The site on the sulfur carrier protein ThiS, from the PVC group of bacteria, posed a problem of mixed chemistry. Its strands displayed isoleucine and phenylalanine side chains close to acidic and basic residues, and its tail carried a methionine and a run of glycines. A binder had to cover the greasy surface without leaving the neighbouring charges and backbone groups cut off from both water and a partner.

Target sequence: MPKVILNGKETEFAEGENLQSFLRSRKPGVKNLIIEWNGKILTEKDPLETFTLKDGDTLNLFSMVGGG

Starting minibinder, 90 residues: QNFYIFSRKELQRAERRFKIVMIYLYKELFPDATSEEALEFLKDHGLYDEYFPKFIERLRKYPTPPSDKELVRVANNALKNVKDKILELQ

Predicted structure:
């Protein structure tokens, strides 16, 4: 079972799943998302469908919603 | 001051969150930039050194170590004018 470390918690993903598919299924409707993938900072404007998840990847997500 | 209230680990965690918010704000202006390019620009033009102390000063007002979510919020507040500064350098 391939897993990523999503905000410090192991989370299963389908073999060959890309980052866009993963985020849409697990974090639907989240806007203004900061994505840290294996130390790389991505936004919704990056081609997320081109980034294939690997077993053991680290993924940290932060929302800028809420002002401040 | 309040530096000794935050452990080395907490300060490293806080700085990591500050960096990701800076990179995110840069990439909002320049979506094709890599994280490395964004951070290099911010450091080379003195913006990292200008804003990091402002972020740290805001954290000193917290009675306990802030959560990751709070760190991102505080960083965003400290960096509210950074996009304007980036555009002035263009």
């Amino acid at each position: 079972m391939p897993k990523v470390i999503l905000n410090g918690k192991e989370t299963e993903f389908a073999e060959g799943e890309n980052l866009q598919s993963f985020l849409r299924s697990r974090k639907p409707g989240v806007k203004n998302l900061i994505i840290e993938w294996n130390g790389k900072i991505l936004t919704e404007k990056d081609p997320l469908e081109t980034f294939t998840l690997k077993d053991g990847d680290t993924l940290n997500l932060f929302s800028m919603v809420g002002g401040g | 001051q309040n530096f000794y209230i935050f452990s080395r680990k907490e300060l490293q965690r806080a700085e990591r969150r500050f960096k990701i918010v800076m990179i995110y704000l840069y990439k909002e202006l320049f979506p094709d930039a890599t994280s490395e390019e964004a951070l290099e620009f911010l450091k080379d033009h003195g913006l990292y050194d200008e804003y990091f102390p402002k972020f740290i000063e805001r954290l000193r007002k917290y009675p306990t170590p802030p959560s990751d979510k709070e760190l991102v919020r505080v960083a965003n507040n400290a960096l509210k004018n950074v996009k304007d500064k980036i555009l002035e350098l263009q």

All structures and binding effects described here were computed, and none was measured. In the starting model, the binder's first helix laid Ile20, Ile23 and Tyr24 across a patch formed by target Ile34, Ile41, Thr43 and Met64, while binder Lys27 paired with target Asp46. The second helix reached the backbone of target Ile41, and the fourth rested against target Phe62 and Met64. Each variant was built from the best design so far, called the working design, and compared with it.

The first variant, D68A, was predicted to bind more weakly than the starting design. Binder Asp68, in the fourth helix, had only grazed target Phe62, yet with alanine there the complex could not be modelled reliably. So faint a contact did not explain the loss, and aspartate stayed.

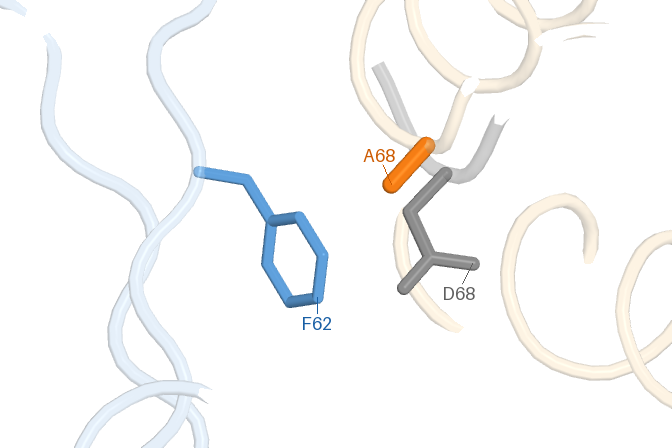
D68A beside target Phe62, with the old side chain in gray, the new one in orange and target residues in blue. Throughout, dashed lines are the polar contacts of just the one model drawn; the description keeps to bonds found in a majority of the models.

S35T pushed predicted binding upward. In the second helix, binder Ser35 had leaned on target Ile41 and hydrogen-bonded to its backbone. Threonine, which also has a hydroxyl, kept the bond but not the packing. Its branched side chain may have held the hydroxyl more steadily, although no new contact accounted for the gain. The swap entered the working design.

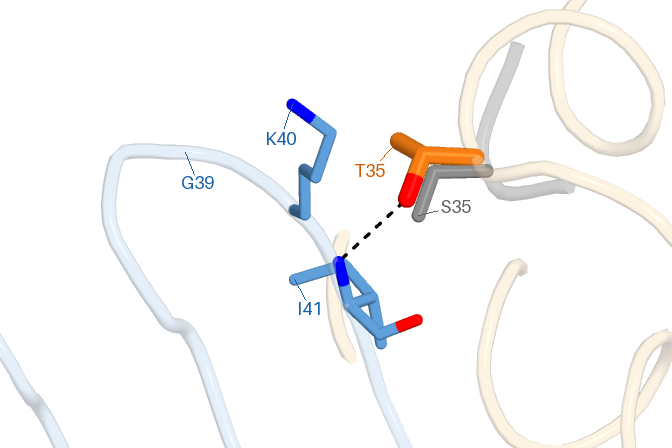
S35T with target Gly39, Lys40 and Ile41.

Predicted affinity after K27R was sharply reduced. Binder Lys27, in the first helix, had lain against target Ile41 and Thr43 and formed a salt bridge with Asp46. Arginine preserved the charge but left the binder's placement uncertain, suggesting that its broader tip fitted poorly among the neighbours it had at this stage.

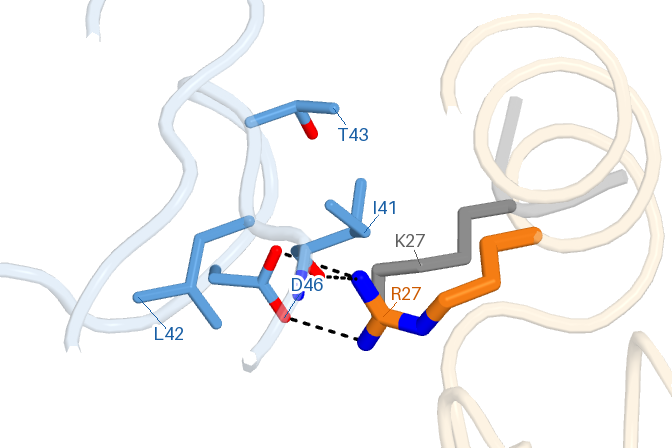
K27R with target Ile41, Leu42, Thr43 and Asp46.

The Y24L variant was computed to bind far more weakly than the working design. Binder Tyr24 had spanned target Ile34, Thr43 and Met64, and no dependable binding mode emerged with leucine. Leucine is hydrophobic too, but it probably lacked the reach and flat surface needed to join those residues.

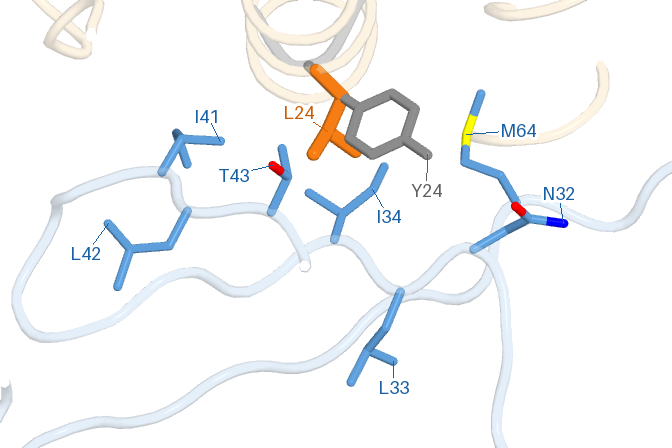
Y24L laid onto the earlier design's pose, with target residues including Ile34, Thr43 and Met64.

Together, R16Y/R17K/K27M drove predicted binding steeply downward. Among these first-helix residues, Arg16 had paired with target Glu36, Arg17 had rested on target Phe62, and Lys27 had paired with target Asp46. The variant could not be placed with confidence. Losing both salt bridges was a plausible cause, but no single swap could be blamed.

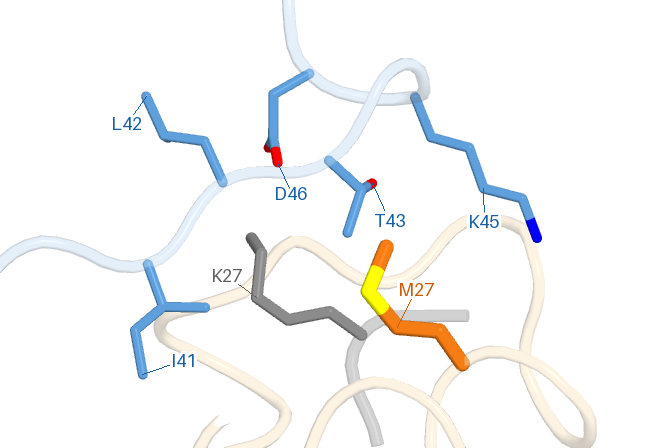
K27M with target Ile41, Thr43, Lys45 and Asp46.

Modelled affinity after Q12R improved. Neither glutamine nor arginine at this first-helix position kept a steady contact with the target, so the interface offered no direct explanation. An effect on helix stability or overall charge was possible. Arg12 was carried forward alongside Thr35.

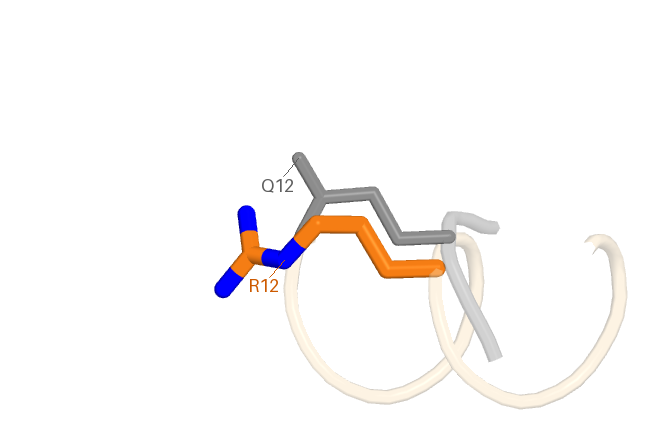
Q12R, with no target residue near enough to be drawn.

With E28M, the binder was expected to bind much more weakly than the working design. Its Glu28, in the first helix, had no lasting partner on the target, and methionine merely brushed target Lys45. Giving up a charge for a greasy side chain with little to lie against may have been a poor trade, though the contacts hardly explained so large a drop.

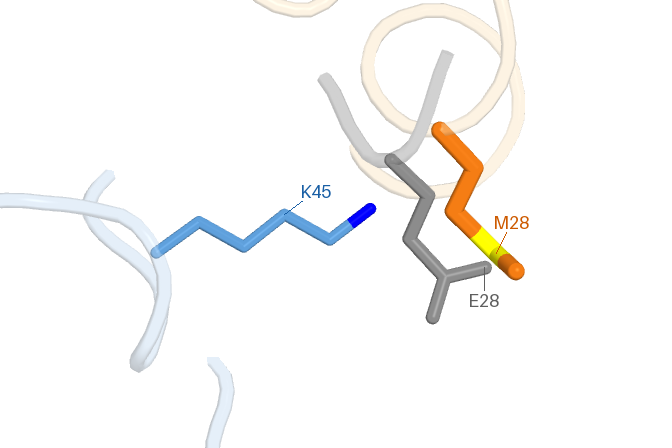
E28M near target Lys45.

Y24R sent computed binding far downward. The binder lost the ring that had covered target Ile34, Thr43 and Met64, and its position on the target became uncertain. Arginine had length to spare, but presumably brought a charge into a mostly nonpolar patch. Taken with the leucine result, this pointed to a need for tyrosine's shape.

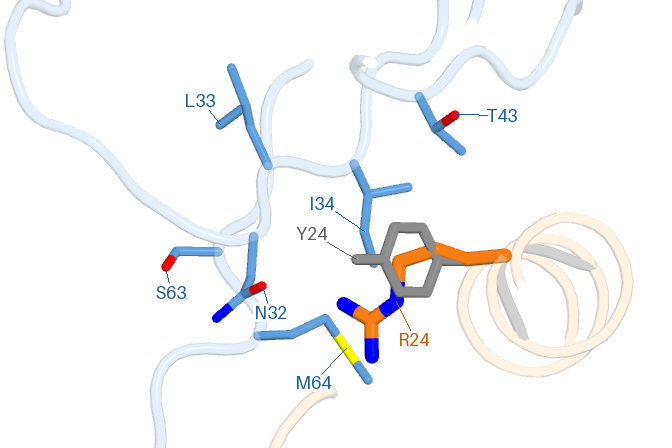
Y24R laid onto the earlier design's pose, with target residues including Ile34, Thr43 and Met64.

Affinity after R12Q/I23V/K27R was predicted to be reduced. Binder position 12, returned to glutamine, still had no steady contact, and the smaller Val23 still lay against target Ile41. Arg27 kept the salt bridge to target Asp46 and exchanged lysine's packing for a hydrogen bond to the Ile41 backbone. Elsewhere, binder Ile20 lost its contact with target Ile34, as did binder Pro31 with target Lys45. Those losses and the reversal of a helpful swap may all have contributed. The working design was unchanged.

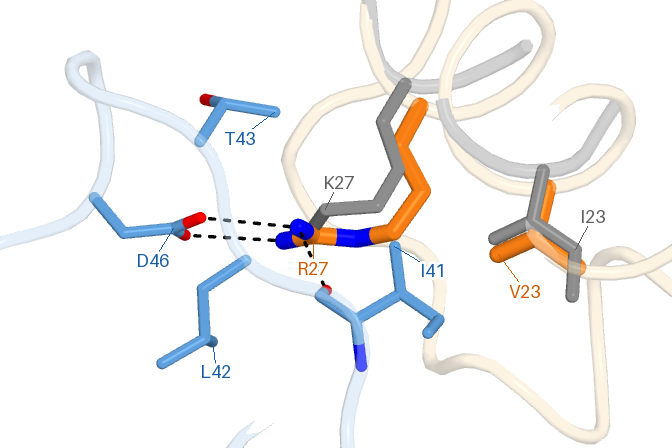
K27R and I23V with target Ile41, Leu42, Thr43 and Asp46.

The N76G variant was modelled as a far weaker binder than the working design. Asn76, in the binder's fourth helix, had pressed against target Met64, and glycine yielded no trustworthy complex. Glycine both removes a side chain and tends to loosen a helix, and either effect could have mattered.

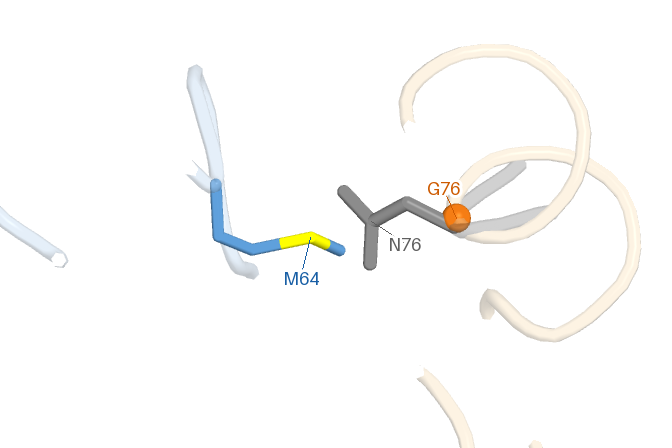
N76G beside target Met64.

R16V pulled predicted binding down by a wide margin. Valine could not replace the salt bridge from binder Arg16 to target Glu36, and the binder found no well-defined position. The result agreed with the earlier variant containing R16Y and suggested that a positive charge near Glu36 was valuable, although valine's poor fit to helices may have added to the cost.

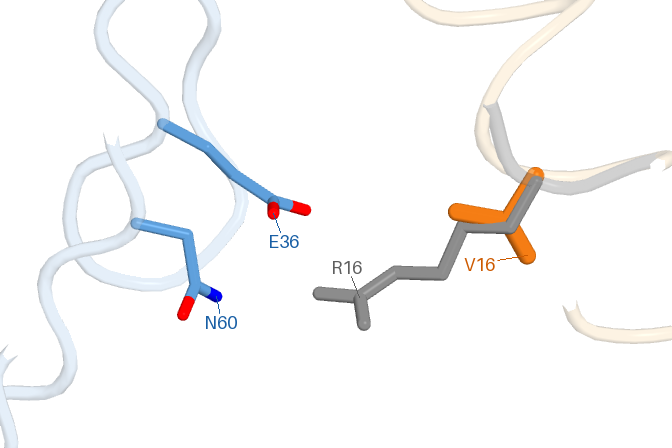
R16V laid onto the earlier design's pose, with target Glu36 and Asn60.

Computed affinity after L25Q was greatly reduced. Binder Leu25, in the first helix, had made only glancing contact with target Met64, yet glutamine left the whole arrangement in doubt. That contact alone seemed too slight to be the reason. Leucine may also have supported the binder's own fold.

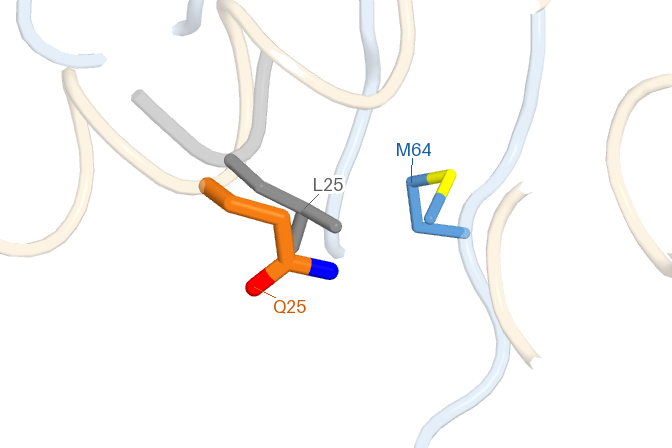
L25Q beside target Met64.

The I20A/K27R/E28M variant was predicted to bind far more strongly than the working design. Binder Ile20 had sat against target Ile34, Ile41 and Phe62, whereas alanine only skimmed the isoleucines. Arg27 paired with target Asp46 and hydrogen-bonded to the Ile41 backbone. Met28, unlike the glutamate it replaced, lay along target Thr43, Glu44 and Lys45 and made a backbone hydrogen bond to Lys45. Binder Val21 also gained packing against target Ile34, and binder Leu25 against target Met64.

K27R and E28M had each been very unfavorable alone, and I20A was never tested alone, so the gain belonged to the combination. One reading was that a smaller residue at position 20 let the first helix settle differently, bringing the longer side chains into useful positions. All three swaps were kept.

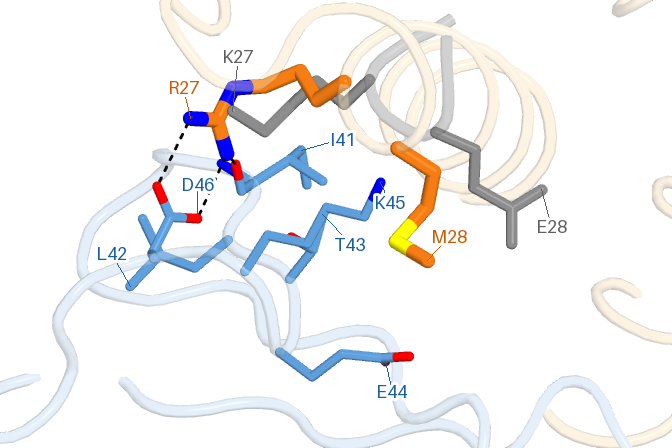
K27R and E28M with the target stretch from Ile41 to Asp46.

Y4S left predicted binding about where it was. This binder loop position had no stable contact with the target as either tyrosine or serine. The packing of binder Leu25 against target Met64 was lost without an evident penalty. The working design retained Tyr4.

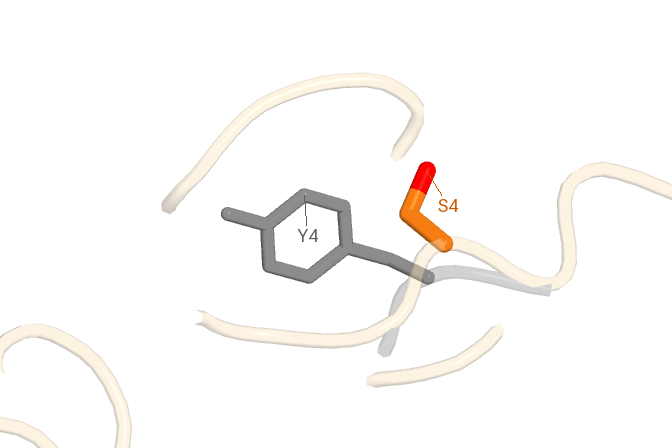
Y4S, with no target residue near enough to be drawn.

Expected affinity after Y24L, now made in the updated working design, was severely reduced. Binder Tyr24 had still covered target Ile34, Thr43 and Met64, and had also acquired a hydrogen bond to Glu44. Leucine again gave no reliable complex. The surrounding swaps had apparently not relieved the need for tyrosine.

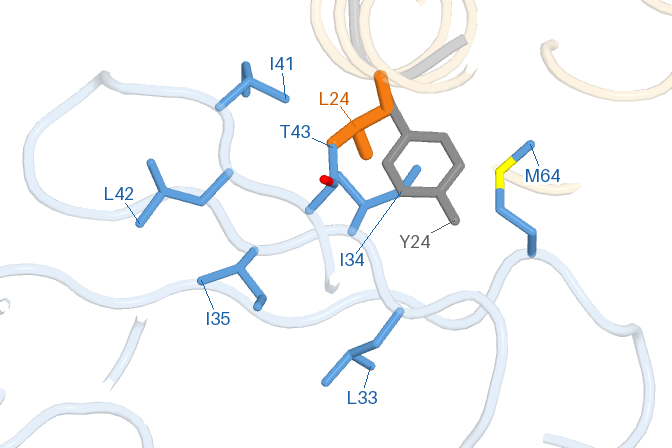
Y24L laid onto the earlier design's pose, with target residues including Ile34, Ile41, Thr43 and Met64.

The K69Q variant was computed to bind more strongly than the working design. Binder Lys69, in the fourth helix, had scarcely reached target Gly66 and Gly67. Glutamine instead nestled against target Ser63 and hydrogen-bonded to its backbone. A neutral amide can both donate and accept hydrogen bonds, which probably suited this uncharged stretch of the target. Gln69 was adopted.

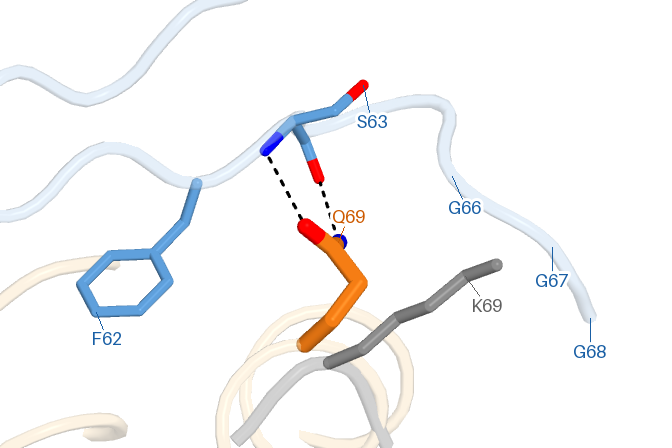
K69Q with target Phe62, Ser63 and Gly66 through Gly68.

A20R pushed modelled binding sharply downward. Binder Ala20 had sat just within reach of target Ile34 and Ile41, and with arginine no convincing placement was found. A long, charged side chain probably crowded this hydrophobic spot, consistent with the idea that the helix benefited from having little bulk there. Alanine stayed.

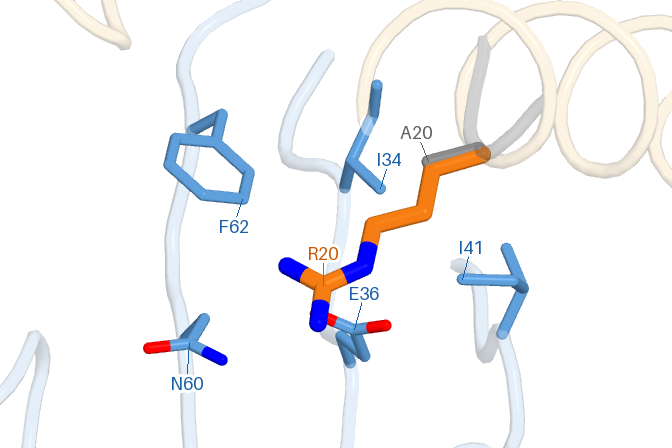
A20R laid onto the earlier design's pose, with target Ile34, Glu36, Ile41, Asn60 and Phe62.

The best design overall carried Q12R/I20A/K27R/E28M/S35T/K69Q. It was predicted to bind far more strongly than the starting design, and its interface was modelled with confidence.

Final sequence: QNFYIFSRKELRRAERRFKAVMIYLYRMLFPDATTEEALEFLKDHGLYDEYFPKFIERLRKYPTPPSDQELVRVANNALKNVKDKILELQ

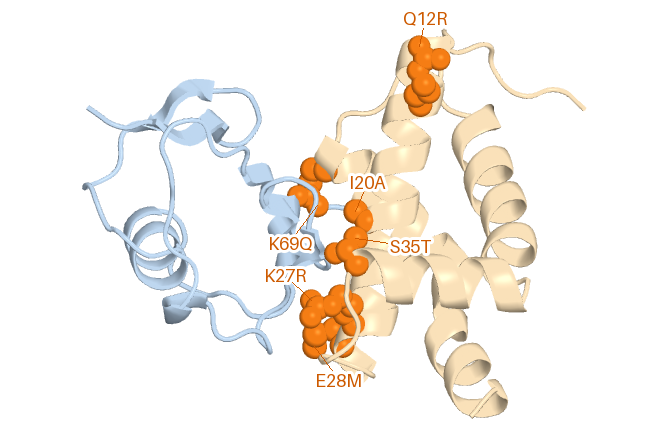
The whole final complex, with the target in pale blue, the binder in pale orange and the side chains that differ from the start as orange spheres.

For this target, the predictions favored a first helix with a close-fitting hydrophobic face. Binder Tyr24 spanned target Ile34, Thr43 and Met64, supported by the aliphatic Val21, Ile23 and Leu25. A small Ala20, an Arg27 reaching target Asp46 and the Ile41 backbone, and a Met28 lying along the target loop from Thr43 to Lys45 were favored as a set. Target Glu36 appeared to want a positive partner, supplied by binder Arg16 in earlier models and by Arg17 in the final one.

Around that centre, the predictions favored polar side chains that could bond to the target's backbone: binder Thr35 to Ile41, Gln69 to Ser63, Asn76 to Met64 and Arg73 to Gly68. Binder Arg17, Asp68 and Val72 covered target Phe62, and arginine was preferred at position 12 despite having no steady contact. The changes to avoid in the binder were leucine or arginine at 24, arginine at 20, glutamine at 25, valine at 16, and trimming Asp68 to alanine or Asn76 to glycine. The predictions also argued against introducing Arg27 or Met28 singly, since they were favorable only when they arrived together with Ala20.